The target is a bacterial PDZ domain-containing protein.

Target sequence: MLSPRDDLQELDELQEDDASKQDEPNTETIIGDTPDDTVALKANTRGKSLLGLDVRPITPEVARQLNLRGTEGVVVVRVEEDGAAAEAGLQRGDVIREVNRQRVRSMQDFERATRDLKEGDRVTLLLQRGSQALYVAFTVARG

Starting minibinder sequence: SALERILADAELAGAPNNPDDPDGVAAVRFPADSPAFREFKRLLPETGDNPLRFIREIIRRLRQ

Modelled complex:
């Protein structure tokens, strides 16, 4: 993933300071009207809208911070308070390893595993939280 | 048995668990890389279409 211009732009916004980026109002304006509209594609997944989860790739820095053995998986960076994931007990910092028994090693895997989910579906997630593996099952519902 | 090996290290998760609610959340946790977790993962595909029922049975046994 050395690659594309999108990664460079997204890294600058995300790597700088995760706490201060949460409150930055400028991002909405830039995304709506600039040639950087493609930067939002990686953050917009069907699982985000249905599950109330915002996930990111695991960088080597994130892997070190979370004491992970590698970079496979996606990390939860936000959980909507009224969403299904919050009700199921997911937290910021959880690492998603599987969705519906499909292995998740990357953002592309997560998007693929969640793209066909719809209201009323049963969902299982395999999470890593610190030294614990959590297996969580719930139904996708609108709160 | 396989279930007894799972129960040796399985724990209730901190999320609300109501095993009597068929539509509710069910969560269980294991020490990562534990034999119990591997046995759980091995048996999970054999539960067919209803992994939630398997997880709820584990929760019920842990509360026993």
């Amino acid at each position: 993933m050395l690659s594309p211009r999108d990664d460079l732009q997204e890294l600058d916004e995300l790597q700088e300071d995760d706490a201060s980026k949460q409150d930055e109002p400028n991002t909405e304006t830039i995304i709506g009207d600039t040639p950087d509209d493609t930067v939002a594609l990686k953050a917009n997944t069907r699982g985000k809208s249905l599950l109330g989860l915002d996930v990111r790739p695991i960088t080597p820095e994130v892997a070190r911070q979370l004491n992970l053995r590698g970079t496979e998986g996606v990390v939860v960076v936000r959980v909507e308070e009224d969403g299904a994931a919050a009700e199921a007990g997911l937290q910021r910092g959880d690492v998603i390893r599987e969705v519906n028994r499909q292995r998740v090693r990357s953002m592309q895997d997560f998007e693929r595993a969640t793209r066909d989910l719809k209201e009323g579906d049963r969902v299982t997630l395999l999470l890593q939280r610190g030294s614990q593996a959590l297996y969580v099952a719930f139904t996708v519902a609108r709160g | 048995s396989a279930l007894e090996r799972i129960l040796a290290d399985a724990e209730l998760a901190g999320a609300p668990n109501n095993p009597d609610d068929p539509d509710g959340v069910a969560a269980v946790r294991f020490p990562a890389d534990s034999p119990a977790f591997r046995e759980f993962k091995r048996l999970l595909p054999e539960t067919g279409d209803n992994p939630l029922r398997f997880i709820r049975e584990i929760i019920r046994r842990l509360r026993q």

Every structure and every effect on binding described here comes from computation rather than experiment.

For Phe40 to Tyr, the model expects binding to fall. In the binder's second helix, Phe40 rests against the target's Tyr135, whereas the variant cannot be placed on the target with confidence. The added hydroxyl may be hard to accommodate there. The starting design remains the template, the best design so far and the basis for the next edit.

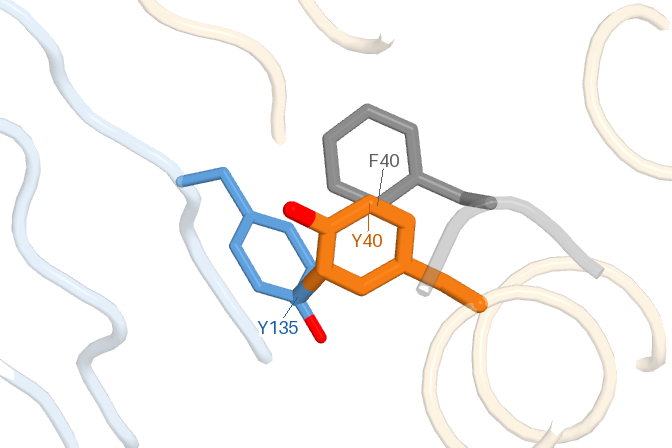
Phe40 to Tyr beside target Tyr135, with the old side chain gray, the new one orange and the target blue. Only one of the repeated predictions is pictured each time, with dashes for its possible hydrogen bonds; a bond that most other predictions lack is treated as absent in the text.

With Glu11 to Lys, the binder is expected to bind more tightly. This loop glutamate only grazes target Gln132, and the lysine makes no lasting target contact, so the contacts do not explain the benefit of reversing the charge. Lys11 enters the template.

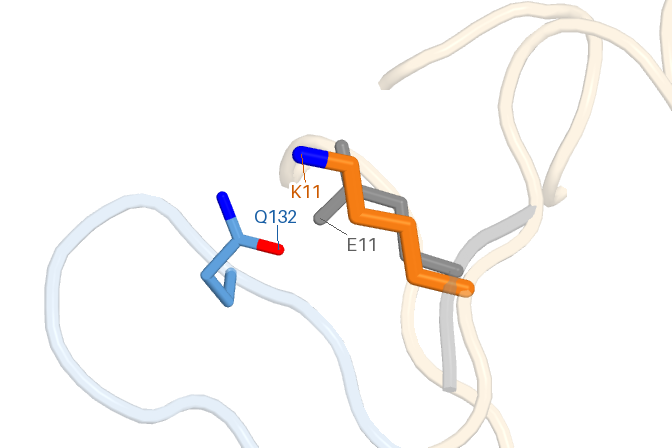
Glu11 to Lys, with target Gln132.

According to the prediction, Ala32 to Leu makes the binder no better or worse at holding the target. This loop position keeps its backbone hydrogen bond and packing with target Ser131, while trading contact with target Gln132 for Gln128. The exchange appears even, and the template keeps alanine.

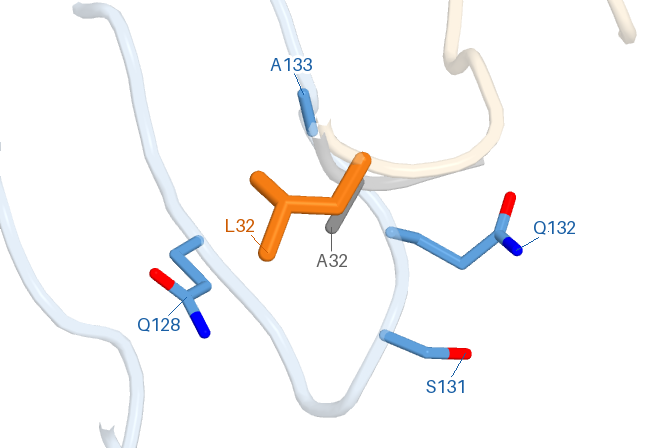
Ala32 to Leu, with target Gln128, Ser131, Gln132 and Ala133.

Set against the template, the Ile58 to Val variant is predicted to bind more weakly. Neither side chain steadily touches the target from this third-helix position, but binder Leu44 loses its backbone hydrogen bond to target Arg101. Removing a methyl group may loosen the binder's internal packing and shift the interface indirectly.

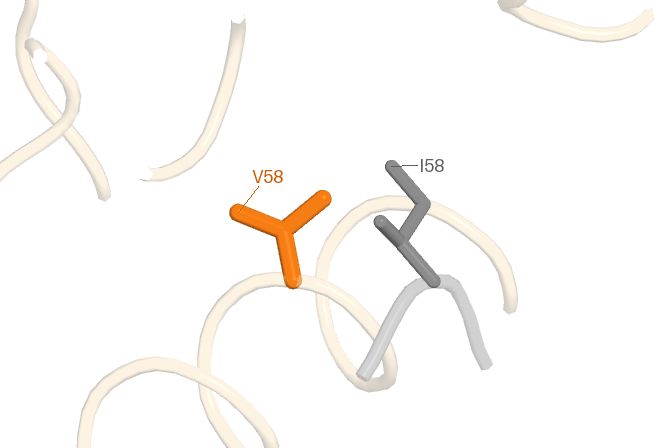
Ile58 to Val, with the old binder laid onto the new pose and no target residue near enough to draw.

Consider Leu44 to Val, which worsens predicted binding. From the second helix, leucine lies against target Tyr135 and hydrogen-bonds through its backbone to target Arg101. Valine touches Arg101 but loses both original interactions, plausibly because it is shorter and less suited to a helix.

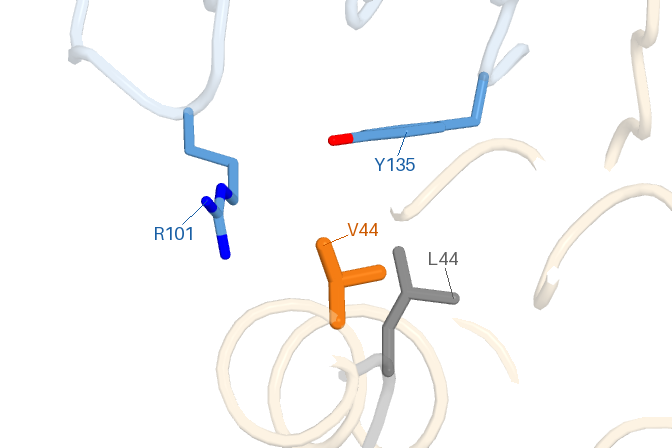
Leu44 to Val, with target Arg101 and Tyr135.

For Phe30 to Tyr, the computed call is binding greatly weakened relative to the template. Both residues pair the binder's strand with target Ala133 through a backbone hydrogen bond, so the contacts leave the loss unexplained. One possibility is that the hydroxyl is buried without a polar partner.

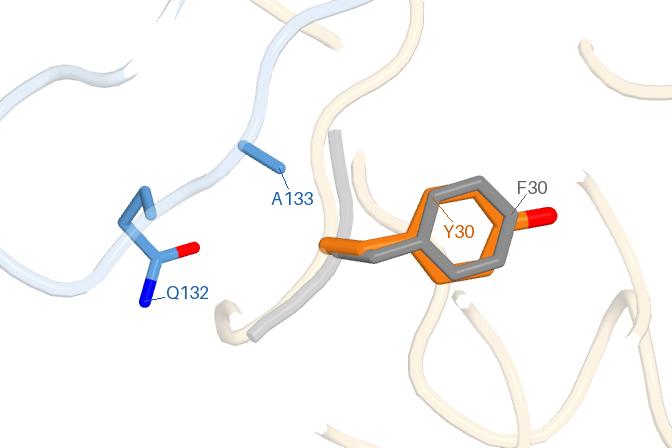
Phe30 to Tyr, with target Gln132 and Ala133.

For Ala27 to Glu together with Glu46 to Gln, the model expects binding to fall sharply. In the template, strand residue Ala27 sits against target Val136, while Glu46 in the second helix has no stable target contact. The variant has no reliably modelled binding position. A charge beside nonpolar valine could be costly, but this pair alone cannot assign the blame.

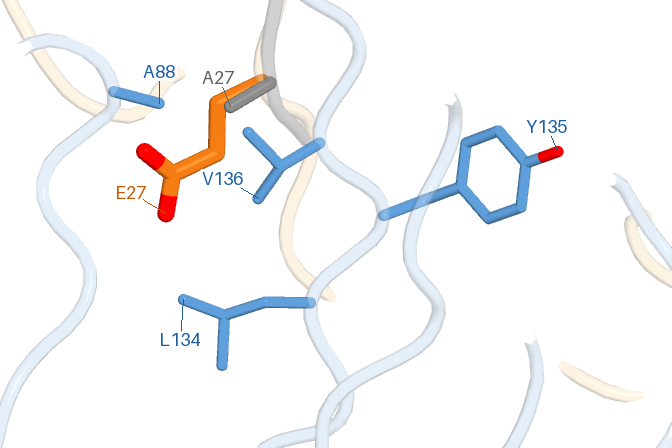
Ala27 to Glu, with target Ala88, Leu134, Tyr135 and Val136.

With Ala26 to Leu, the binder is expected to bind more tightly. The strand's backbone hydrogen bond to target Ala137 persists, and elsewhere binder Thr47 gains a hydrogen bond to target Arg101. Since leucine adds no target contact of its own, it may act by settling the binder's fold. Leu26 joins Lys11 in the template.

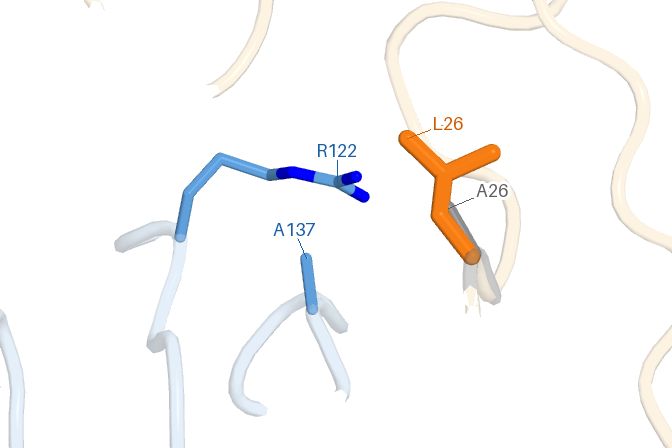
Ala26 to Leu, with target Arg122 and Ala137.

According to the prediction, Val28 to Trp makes the binder far worse at holding the target. Valine sits mid-strand, its backbone hydrogen-bonded to that of target Tyr135. With tryptophan, no dependable arrangement of the complex emerges, suggesting that the double ring does not fit here.

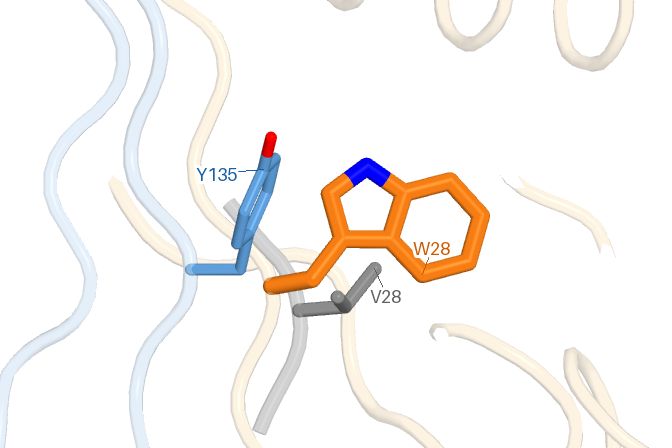
Val28 to Trp, with target Tyr135.

The Val25 to Ser variant and the template are predicted to bind about equally. Either loop residue touches target Ala88. Binder Ala15 also comes against Ala88, while binder Leu44 loses its packing with target Arg101. A nonpolar side chain seems dispensable at position 25, but with no gain, valine stays.

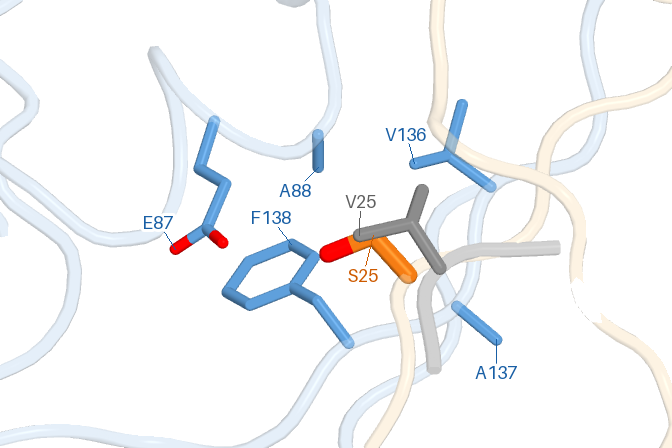
Val25 to Ser, with target Glu87, Ala88 and Val136 through Phe138.

Consider Phe40 to Ile, which greatly worsens modelled binding. Isoleucine still meets target Tyr135, but the surrounding interface shifts. Binder Ala27 and Lys41 lose their packing with target Val136 and Leu126, respectively, and binder Asp33 loses a salt bridge to target Arg69. New packing by binder Ala32 and Phe54 does not compensate. The flat phenyl ring probably helps position its neighbors.

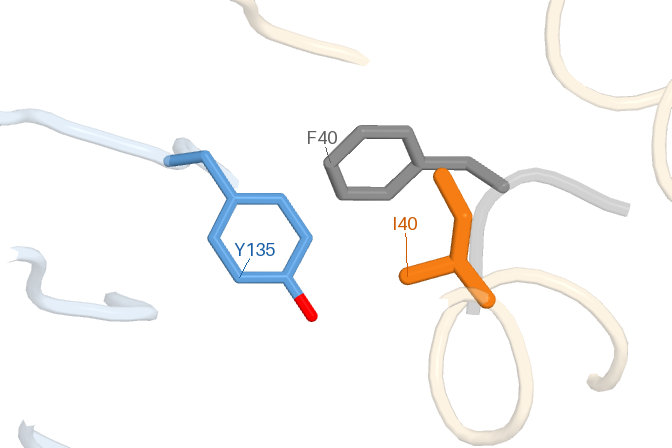
Phe40 to Ile, with target Tyr135.

For Leu44 to Ile, the computed call is binding essentially unchanged. Isoleucine preserves both packing and the backbone hydrogen bond with target Arg101, though contact with target Tyr135 disappears, as does the salt bridge from binder Asp33. Compared with valine, this suggests that the bond to Arg101 matters more than reaching Tyr135. Leucine stays.

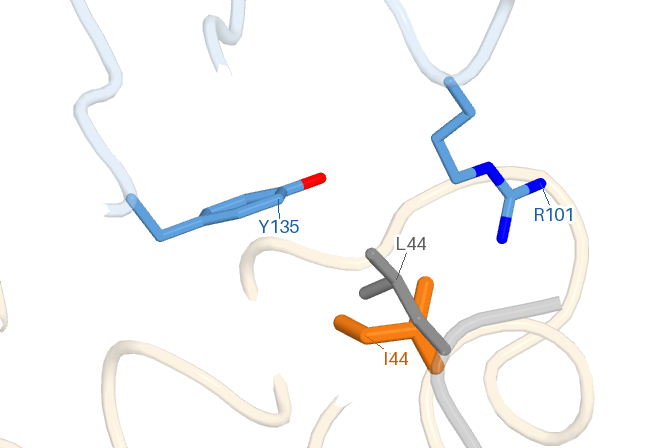
Leu44 to Ile, with target Arg101 and Tyr135.

For Pro45 to Ile, the model expects binding to hold. Both residues merely brush target Arg101 from the second helix. Binder Asp33 loses its salt bridge and binder Leu44 its packing with Arg101, apparently at little cost. The template keeps proline.

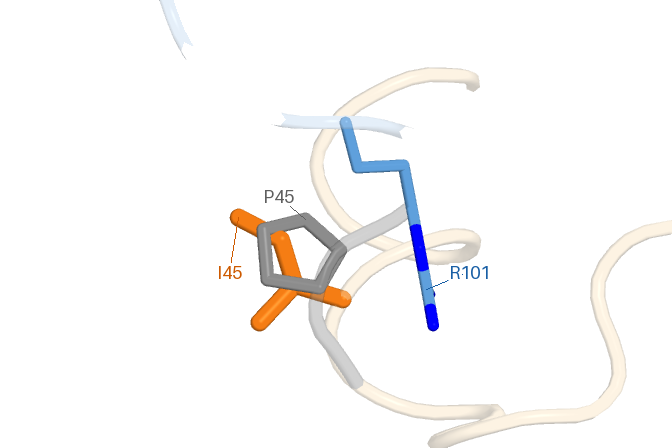
Pro45 to Ile, with target Arg101.

With Ala27 to Glu alone, the binder is expected to bind less tightly. Glutamate touches target Leu134 as well as Val136, but these nonpolar side chains offer its charge no partner. Binder Arg29 also ends up near target Arg129, bringing like charges together. Either effect could outweigh the added contact.

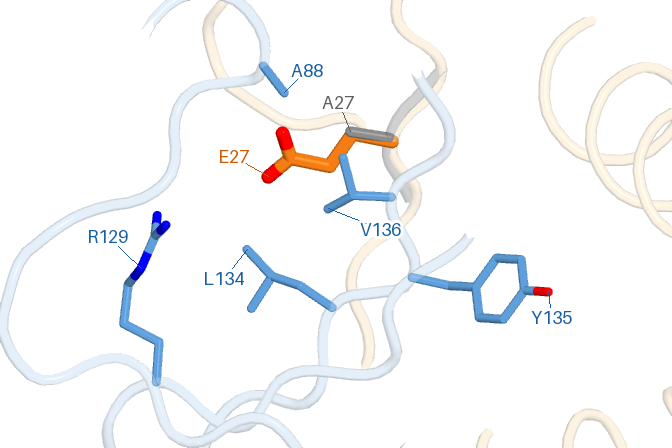
Ala27 to Glu, with target Arg129, Leu134 and Val136 among the residues shown.

According to the prediction, Ala32 to Leu combined with Ile55 to Met leaves the binder's hold about the same. Leucine adds packing with target Gln128 and Ser131, and methionine, in the third helix, reaches target Ala137 as well as Tyr135. Meanwhile, binder Lys41 loses its packing with target Leu126, and binder Leu44 and Thr47 lose interactions with target Arg101. Gains and losses may cancel, and neither edit is kept.

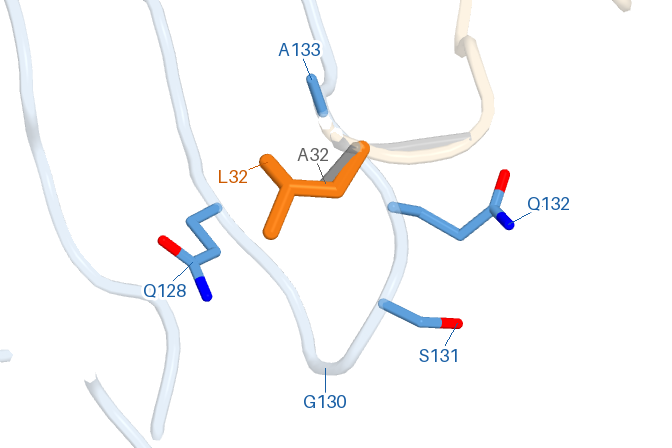
Ala32 to Leu, with target Gln128 and Gly130 through Ala133.

Compared with the template, the Ile55 to Phe variant is predicted to bind about as well. Like methionine, the ring spans target Tyr135 and Ala137. Binder Asp23 gains a hydrogen bond to target Thr139, while bonding to target Arg101 passes from binder Thr47 and Gly48 to Pro45. Position 55 seems to accept several large nonpolar shapes, and isoleucine stays.

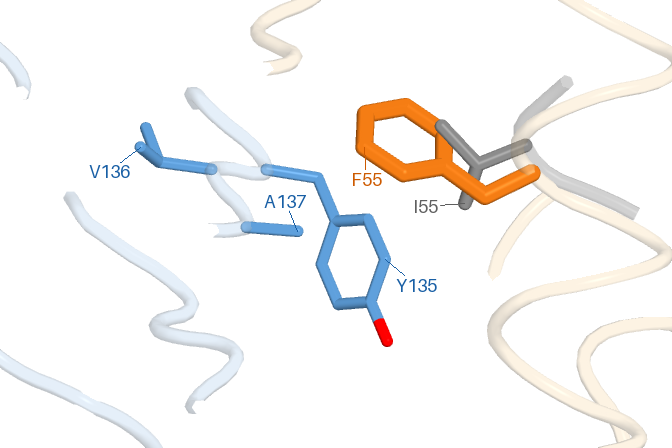
Ile55 to Phe, with target Tyr135, Val136 and Ala137.

Consider Val28 to Phe with Ala32 to Leu, which together improve predicted binding. Phe28 keeps the backbone hydrogen bond to target Tyr135 and now also packs against that residue. Leu32 contacts target Gln128 and Ser131 in place of Gln132. Binder Asp23 gains a hydrogen bond to target Thr139, and binder Asp33 loses its salt bridge. Because Leu32 brings no gain in earlier variants, the new ring is the likelier contributor, but it is not tested alone. Both edits enter the template.

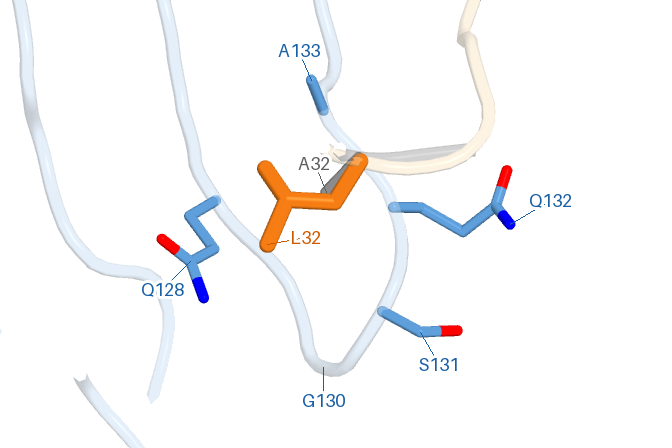
Ala32 to Leu, with target Gln128, Ser131 and Gln132 among the residues shown.

For Phe40 to Ile on this new template, the computed call is weakened binding. Contact with target Tyr135 survives, but binder Phe37 and Lys41 lose their packing with target Leu126, and Phe37 also leaves target Ala133. Binder Phe30 and Pro51 gain contacts without making up the difference. Again, Phe40 appears to keep the second helix seated, and it is retained.

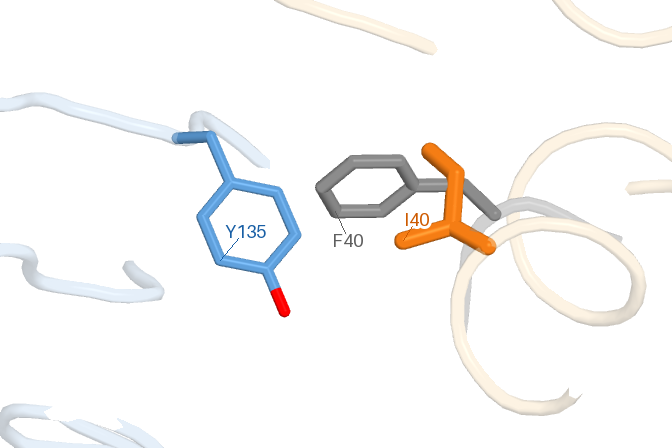
Phe40 to Ile, beside target Tyr135.

The best design carries Glu11 to Lys, Ala26 to Leu, Val28 to Phe and Ala32 to Leu. It is predicted to bind far better than the starting design, and its interface is modelled with confidence.

Final sequence: SALERILADAKLAGAPNNPDDPDGVLAFRFPLDSPAFREFKRLLPETGDNPLRFIREIIRRLRQ

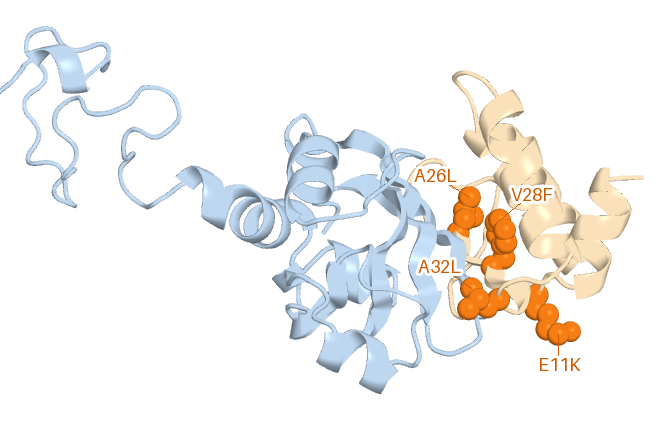
The final complex, with the target pale blue, the binder pale orange and side chains that differ from the start as orange spheres.

Against this target, the predictions favor a binder strand whose positions 26, 28 and 30 pair backbone to backbone with target Ala137, Tyr135 and Ala133, with loop position 32 continuing to target Ser131. The preferred side chains are leucine at 26, small nonpolar alanine at 27, and phenylalanine at 30 and at 28, the latter tested alongside Leu32. Away from the contacts, lysine is favored over glutamate at binder position 11.

The favored interface also surrounds target Tyr135 with nonpolar side chains from binder positions 28, 40, 44 and 55. Position 40 prefers phenylalanine, 44 accepts leucine or isoleucine while its backbone bonds to target Arg101, and 55 is more tolerant. Binder Phe37 and Lys41, neither of them varied, cover target Leu126, and Lys41 forms a salt bridge with target Glu98. The predictions disfavor tyrosine at binder positions 30 and 40, isoleucine at 40, tryptophan at 28, glutamate at 27, and shortening 44 or 58 to valine.